Side chains at the interface of a minibinder and a chemotaxis protein

The starting design is a 65-residue minibinder that lies along helices of a methyl-accepting chemotaxis protein from Burkholderiaceae. All structures and effects here are computational: a prediction, not an assay, decides each outcome.

Target sequence: VAQGNVDLSQRTEEQAASLEETAASMEELTSTVKHNTDNARQGSTLAVTASRTATSGGDVVRQVMGTMDDITSSSRKVAEIISVIEGIAFQTNILALNAAVEAARAGEQGRGFAVVAGEVRTLAQRSAVAAKEIKELIETSVSHVAAGSQLVAGAGTTMDEIVRSVKRVSDIMGEIASASAEQSTGIEQVNVAVAQMDEVTQQNAALVEQA

Starting design: MKERIKALKKWVKEEGKNGSPIFKAIRKRLLDILDDLEDAVEVAEEINEGLKAGDYEPLSKKKLN

The two are predicted to dock like this:
Amino acid sequence: VAQGNVDLSQRTEEQAASLEETAASMEELTSTVKHNTDNARQGSTLAVTASRTATSGGDVVRQVMGTMDDITSSSRKVAEIISVIEGIAFQTNILALNAAVEAARAGEQGRGFAVVAGEVRTLAQRSAVAAKEIKELIETSVSHVAAGSQLVAGAGTTMDEIVRSVKRVSDIMGEIASASAEQSTGIEQVNVAVAQMDEVTQQNAALVEQA
Amino acid sequence: MKERIKALKKWVKEEGKNGSPIFKAIRKRLLDILDDLEDAVEVAEEINEGLKAGDYEPLSKKKLN
């Protein structure tokens, strides 16, 4: 009987120490769960912002692709004009050649016409060379625009991938928030149990003292 | 042929108004080429008209002393 009271007293002291340690652990877990919830909420907000930024980037990509199409279209119109200019230069060269022949047939009276006809022919030839140089520059520019268009399309694909990846991050943040809510519920249940055990421990301490 | 050149010059001027700085540089060079061709065609036509009419007066007046 006296041995039973000594055993109860020792077990009550050990239980009280264990309850203190458990309560301290529950306070720490509560703080950790609150941090996890806040971090998940912040992560979700950042994911929404990142998704909007990537979507905005995709819109800019589409604008750039439209501009590149416009540049290509305008460049092809210039190339068409250059081809017409080359044709006119050729016809002018022929017209000047005919004038030179007819001036030669007029002998001394046509001598001045022959000189000017030669100058006209030189000018037509210079115009054709200049037109060809512009045509080559345009063709090079179209080639560069085509290469740039492919790079921009790749950027668009990358923006789509970012949106998808960020949606996965948002889903993970939702899962963390849900898991944290469950942990908070479990911690509350443990707190209730600890409070009940603390009451029993106090009752046991009171019984030991009476005895 | 002159009419074609004038039409092209008008088209180049209108298309170039909304262009980038690079397009403006190309526009000027195109107009210079078209101006040269317009002059060349005009002179060639005057020579041929003079030769057909037997009228050599415009060129011979340059050297009359």

The binder's first helix rests against target Lys77, Ile81 and Ile88. Its second helix runs along a largely nonpolar surface from target Val78 and Ile134 to Ala99 and Phe113, and the loop that follows also covers Phe113. The starting design serves initially as the best design so far.

The first variant is p.Ile26Leu + p.Arg29Lys + p.Leu30Phe + p.Ile47Val. Binder Ile26 touches target Val78, Arg29 meets Ile134 and forms a salt bridge with Glu133, Leu30 contacts Ile82 and Ile134, and Ile47 sits among Ala99, Phe113, Val116 and Ala117. If these substitutions go ahead, the best design so far is predicted to remain much the better binder. No reliable complex emerges. Each change preserves chemical class, so shape may matter, but no single one can be blamed.

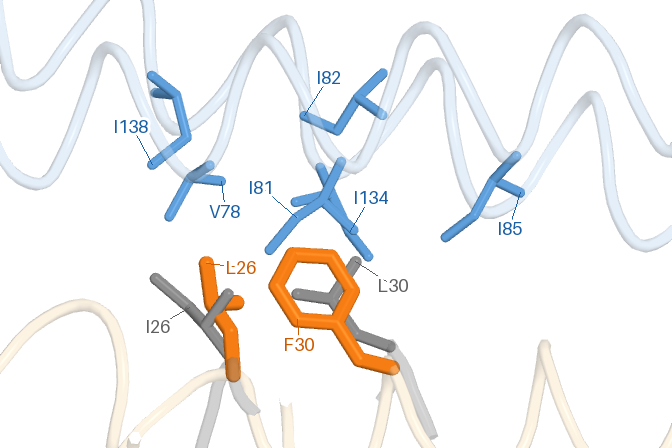
Binder p.Leu30Phe and p.Ile26Leu near target Val78, Ile82 and Ile134, with old side chains gray, new ones orange and target residues blue. Only one of the repeated predictions is pictured each time, with dashes for its possible hydrogen bonds; the description keeps to bonds found in a majority of the models.

Next comes p.Phe23Ala + p.Leu34Met + p.Ala40Pro + p.Leu51Lys. Binder Phe23, Leu34 and Ala40 touch target Val78, Ile85 and Leu123 respectively, while Leu51 meets Ala99, Glu102, Ala103 and Phe113. With these in place, predicted engagement is far worse than by the best design so far. The binder finds no convincing placement. A lost ring, a proline within a helix and a charge on a mostly nonpolar patch are all plausible causes.

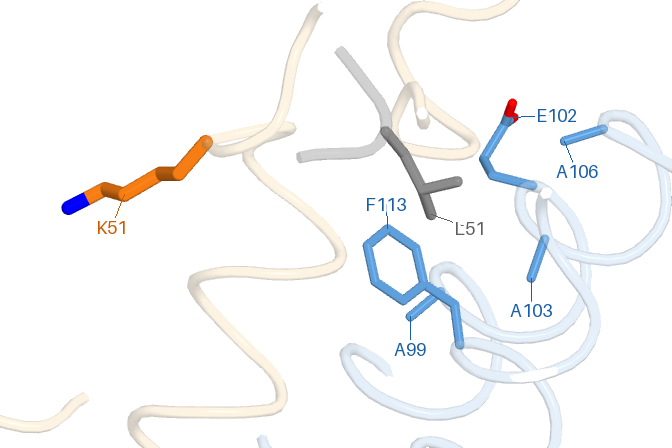
Binder p.Leu51Lys, overlaid on the earlier pose, near target Ala99, Glu102 and Phe113.

The substitution p.Leu30Gln changes the binder leucine that rests on target Ile82 and Ile134. In predicted binding, the advantage goes to the best design so far. Gln30 lies against target Ile81, Ile82 and Ile85, where its amide may be poorly satisfied. Binder Glu15 gains a salt bridge to target Lys77, but binder Ala40, Leu51 and Tyr56 each lose a contact.

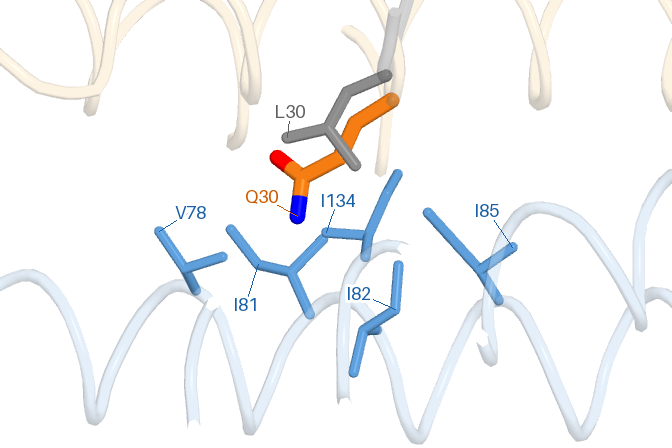
Binder p.Leu30Gln among target Ile81, Ile82, Ile85 and Ile134.

With p.Met1Gln, the change falls on the binder's first residue, which touches target Ile88 and Gln91. If it goes ahead, the best design so far is expected to stay the better binder. Gln1 forms a hydrogen bond to target Gln91 but leaves Ile88. An exposed hydrogen bond competes with water and probably does not repay the lost nonpolar contact.

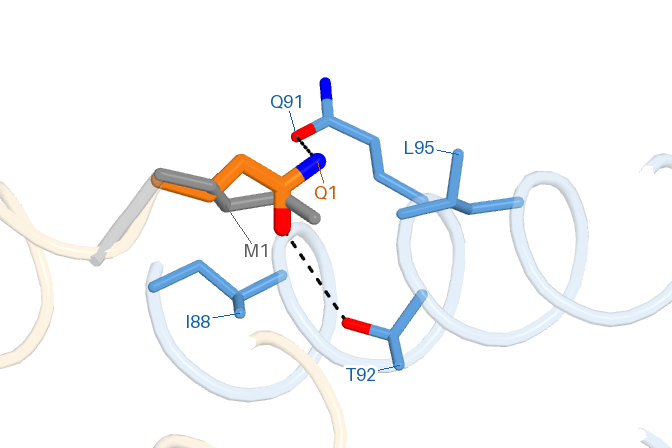
Binder p.Met1Gln beside target Ile88 and Gln91.

Consider p.Ile26Leu + p.Arg29Leu + p.Asp55Glu + p.Tyr56His. Binder Ile26 contacts target Val78, Arg29 meets Glu133 and Ile134, Asp55 grazes Phe113, and Tyr56 covers Ala106, Gln109, Gly110 and Phe113. The variant is predicted to engage the target far worse than the best design so far. Its position is unresolved. Leucine cannot make the salt bridge and histidine offers a smaller ring, though the effects cannot be separated.

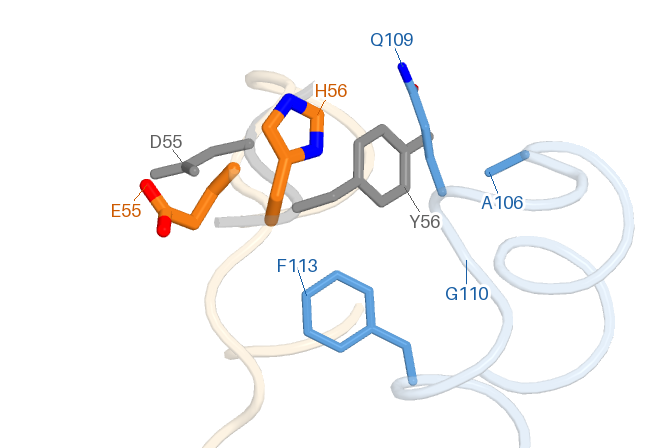
Binder p.Tyr56His and p.Asp55Glu near target Ala106, Gln109, Gly110 and Phe113.

In p.Leu8Ala, the affected residue lies in the binder's first helix, against target Ile81. The computed binding comparison favors the best design so far. Ala8 hardly reaches target Ile81, suggesting that a methyl group is too short to fill the space between these helices.

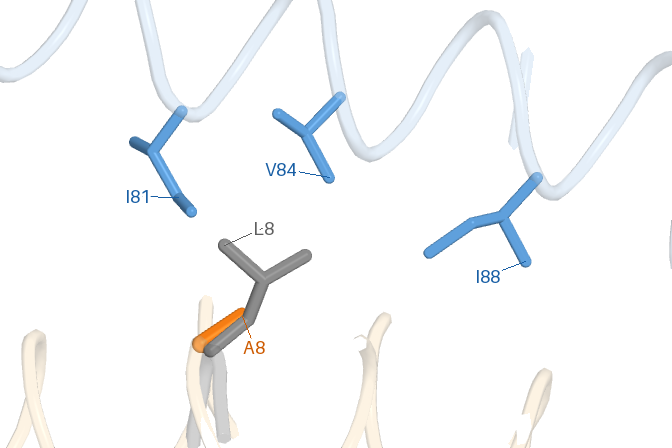
Binder p.Leu8Ala opposite target Ile81, Val84 and Ile88.

The variant p.Ile33Arg alters the binder's second helix where it meets target Ser127 and Ala130. If it goes ahead, the best design so far is predicted to be the better binder by a wide margin. No dependable pose results. Such small target residues let a helix approach closely, probably leaving little room for a long, charged side chain.

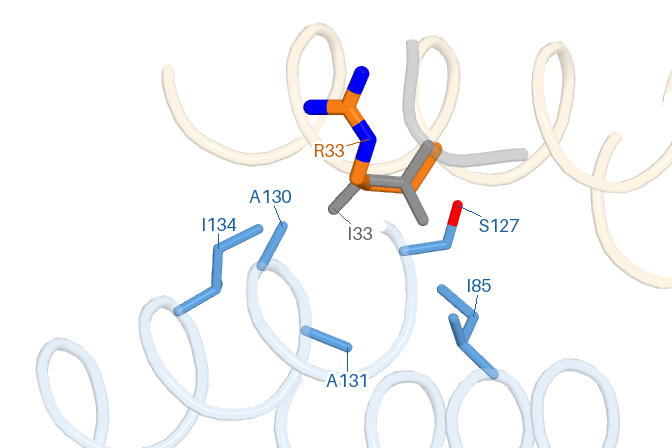
Binder p.Ile33Arg near target Ser127, Ala130 and Ile134.

The substitution p.Asp55Gly concerns a binder loop residue that only brushes target Phe113. With it in place, modelled engagement is far worse than by the best design so far. The complex becomes uncertain, which so faint a contact does not explain. Aspartate may help shape the loop that presents binder Tyr56.

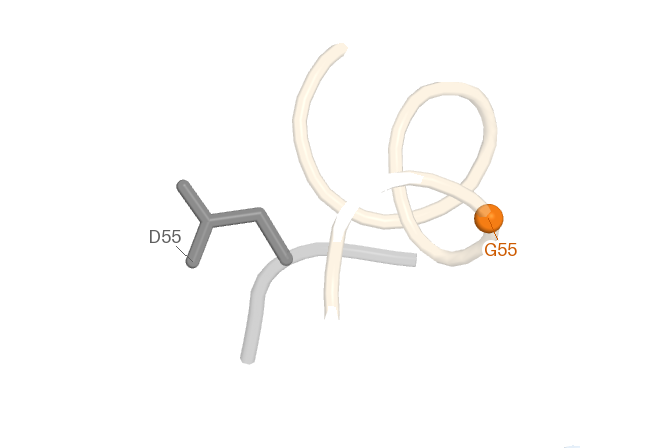
Binder p.Asp55Gly, overlaid on the earlier pose, with no target residue close enough to draw.

Nearby, p.Glu57His changes a binder loop residue with no consistent target contact. In predicted binding, the advantage goes to the variant, which becomes the best design so far. His57 just grazes target Phe113, and binder Arg4 gains contact with target Ile88. These small changes do not clearly explain the gain, although losing a negative charge might alter the loop. His57 is carried forward.

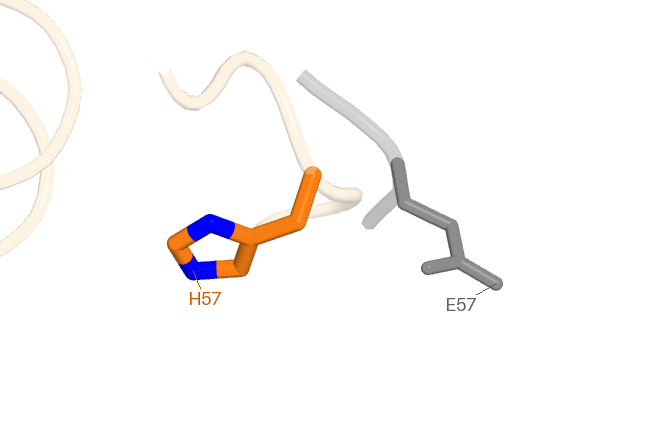
Binder p.Glu57His, with no target residue close enough to draw.

Now take p.Ala44Arg, at a binder alanine that touches target Leu95. If it goes ahead, the best design so far is expected to be roughly matched as a binder, so the substitution is not kept. Arg44 reaches target Leu95, Ala96 and Val120, presumably with its hydrocarbon stem. Gains and losses elsewhere may cancel: binder Leu37 picks up target Ile85 and Ile88 but loses Ser127, and binder Ile47 loses target Ala99.

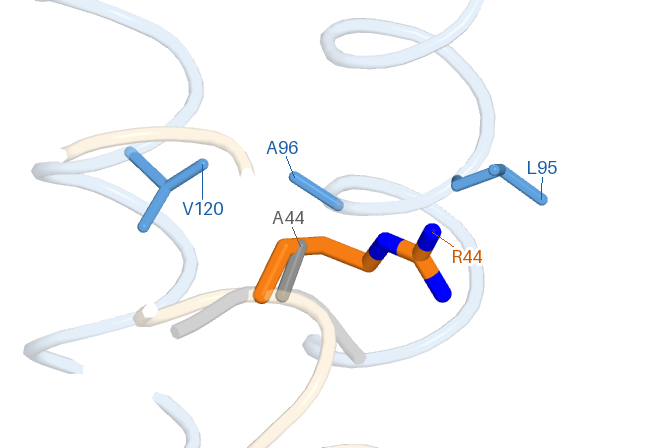
Binder p.Ala44Arg against target Leu95, Ala96 and Val120.

The substitution p.Ile47Phe replaces the binder isoleucine nestled among target Ala99, Phe113, Val116 and Ala117. With it in place, the target is predicted to be engaged far worse than by the best design so far. There is no trustworthy pose. Both residues are hydrophobic, so the likely explanation is a site particular about shape.

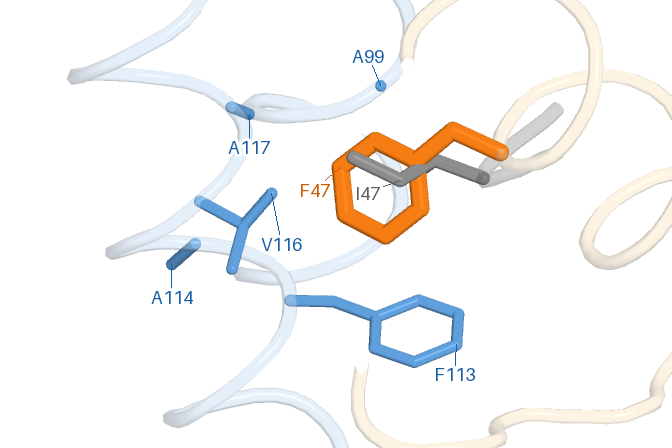
Binder p.Ile47Phe near target Ala99, Phe113, Val116 and Ala117.

With p.Tyr56Ile, the change is to the binder ring spanning target Ala106, Gln109, Gly110 and Phe113. Computed binding strongly favors the best design so far. The variant has no well-defined placement. Glycine exposes the target's backbone, and a broad, flat tyrosine probably covers this patch as a branched side chain cannot.

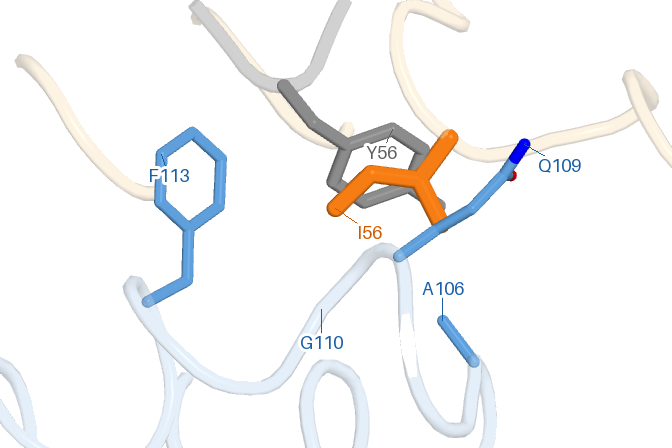
Binder p.Tyr56Ile, overlaid on the earlier pose, near target Ala106, Gln109, Gly110 and Phe113.

In the binder's first helix, p.Ile5Met replaces a residue resting on target Ile88. If it goes ahead, the best design so far is predicted to remain the better binder. Met5 still touches target Ile88, so the contacts do not explain the loss. The more flexible methionine may cost more to hold in place.

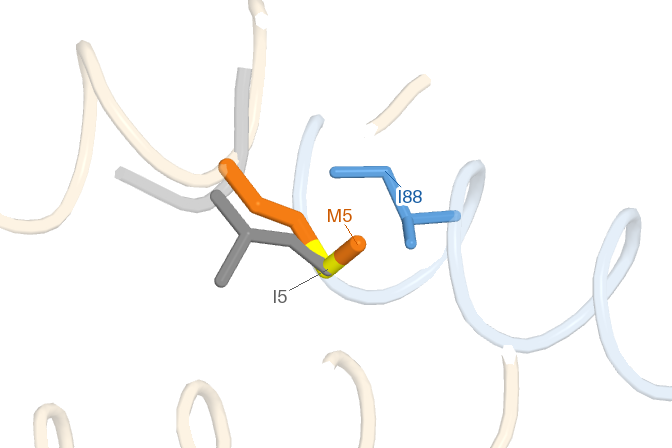
Binder p.Ile5Met beside target Ile88.

The next variant is p.Ile26Tyr + p.Ile47Tyr + p.Asp55Ile + p.Lys62Met. Binder Ile26 now touches target Val78 and Ile134, Ile47 occupies its site beside Phe113, Asp55 skims Phe113, and Lys62 has no stable partner. With these in place, predicted engagement falls far below that of the best design so far. No credible complex forms. Tyr47 is a suspect, given the phenylalanine result there, but it is not isolated.

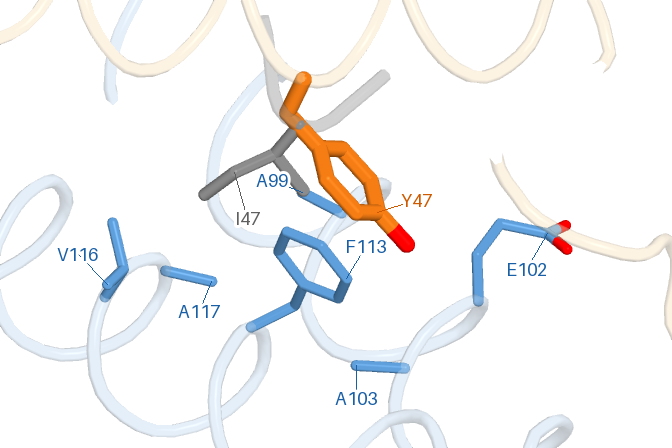
Binder p.Ile47Tyr near target Ala99, Phe113, Val116 and Ala117.

Consider p.Ile22Phe + p.Leu30Gln + p.Ala44Leu + p.Leu59Met. Binder Ile22 contacts target Ser75 and Ile138, Leu30 now only brushes Ile82, Ile85 and Ile134, Ala44 touches Leu95, and Leu59 meets Phe113 and Val116. In predicted binding, the advantage goes to the variant. It becomes the best design so far, and all four substitutions are carried forward.

Phe22 rests on target Leu137 and Ile138, Leu44 spans Leu95, Ala96 and Val120, and Met59 retains Phe113. Gln30 touches target Ile85 and forms a hydrogen bond to the backbone of Val78. Elsewhere, binder Arg4 bonds to target Gln91 and binder Glu15 pairs with target Lys77, while binder Ala40 and Val41 lose contacts. Fuller nonpolar packing may help, but no substitution can claim the credit. Glutamine at position 30 was unfavorable alone, when it lacked that backbone bond, so its value may depend on its surroundings.

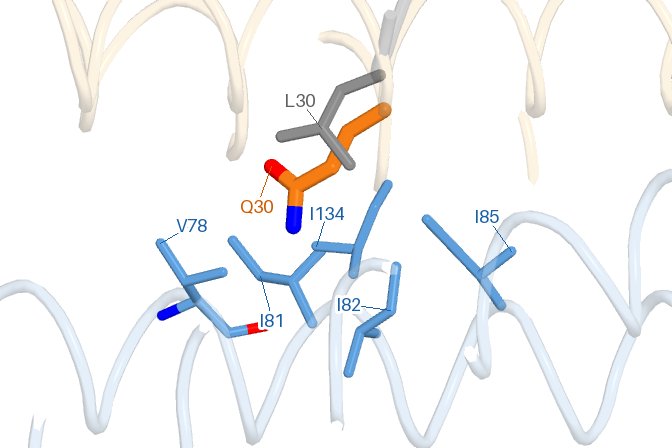
Binder p.Leu30Gln near target Val78, Ile82 and Ile85.

The substitution p.Leu44Tyr changes the binder leucine now covering target Leu95, Ala96 and Val120. If it goes ahead, the best design so far is expected to be much the better binder. The pose is no longer reliable. Since alanine, arginine and leucine are all accommodated, the obstacle is probably the ring's rigid width rather than length.

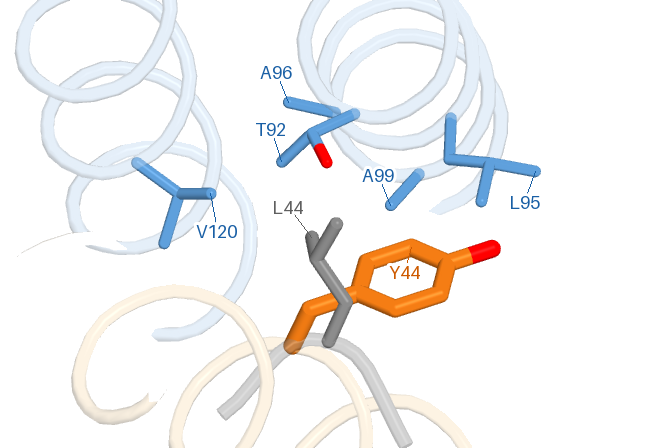
Binder p.Leu44Tyr, overlaid on the earlier pose, near target Leu95, Ala96 and Val120.

Next is p.Glu15Gln + p.Ile47Leu + p.Tyr56His + p.His57Ile. Binder Glu15 forms a salt bridge with target Lys77, Ile47 contacts Phe113, Val116 and Ala117, Tyr56 covers the patch around Gly110, and His57 now rests on Phe113. With these in place, modelled engagement is far worse than by the best design so far. Leu47 keeps the same partners, but Gln15 scarcely reaches target Lys77, and His56 and Ile57 only graze Phe113. Binder Gln30 also loses its backbone bond. Weakened contacts at both ends of the interface plausibly add up.

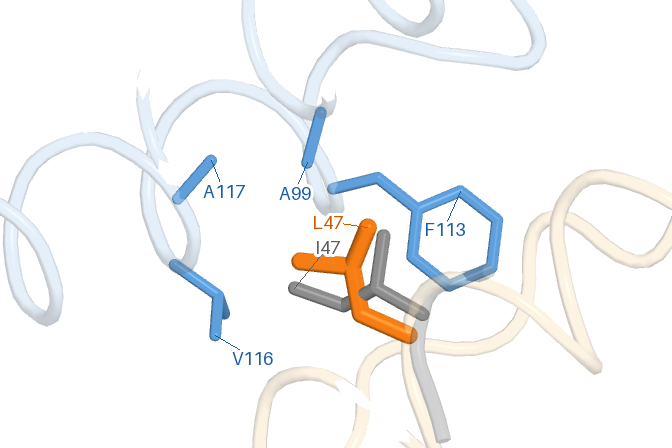
Binder p.Ile47Leu among target Ala99, Phe113, Val116 and Ala117.

Now take p.Val12Phe + p.Leu37Ile + p.Ala40Val + p.Tyr56Glu. Binder Val12 touches target Ile81, Leu37 meets Ile88, Ala89, Thr92 and Ser127, Ala40 skims Thr92, Val120 and Leu123, and Tyr56 covers the patch around Gly110. Predicted binding heavily favors the best design so far. The variant settles into no clear pose. Losing the tyrosine could suffice, although added bulk and branching in the helices may contribute.

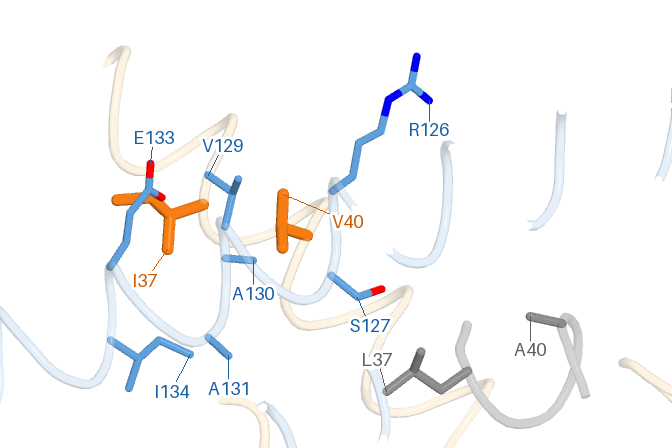
Binder p.Leu37Ile and p.Ala40Val, overlaid on the earlier pose, with target Ser127, Ala130 and Ile134.

The best design overall carries p.Ile22Phe + p.Leu30Gln + p.Ala44Leu + p.Glu57His + p.Leu59Met. It is predicted to bind far better than the starting design, and its interface is modelled with confidence.

Final design: MKERIKALKKWVKEEGKNGSPFFKAIRKRQLDILDDLEDAVEVLEEINEGLKAGDYHPMSKKKLN

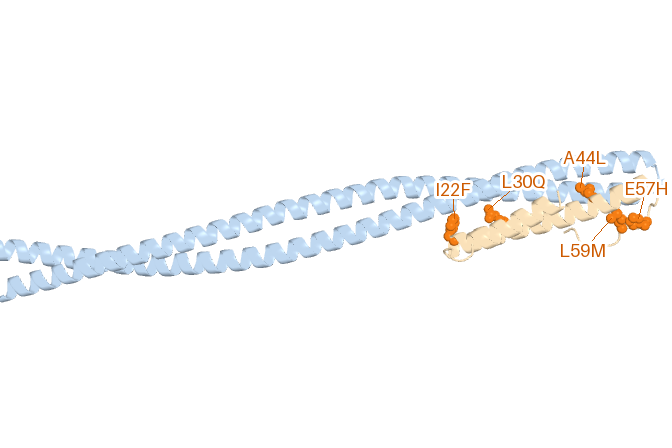
The final complex, with the target pale blue, the binder pale orange and side chains that differ from the start as orange spheres.

For this target, the predictions favor a long, closely fitted nonpolar face. At the binder's start, they prefer Met1, Ile5 and Leu8 against target Ile88 and Ile81. In the second helix, they favor Ile33 over target Ser127 and Ala130, Ile47 beside Phe113, Val116 and Ala117, and a non-aromatic residue at position 44 facing Leu95. In the loop, they favor tyrosine at 56 over target Gly110 and Phe113, aspartate at 55, and histidine over glutamate at 57. Binder Phe22, Gln30, Leu44 and Met59 are supported only as a group, accompanied by polar contacts to target Lys77, Gln91 and the Val78 backbone.

The predictions argue against aromatic rings at binder positions 44 and 47, arginine at 33, glycine at 55, shortening Leu8 and replacing Tyr56. They also caution against assuming that one hydrophobic side chain can stand in for another, since shape appears to count as much as chemical class.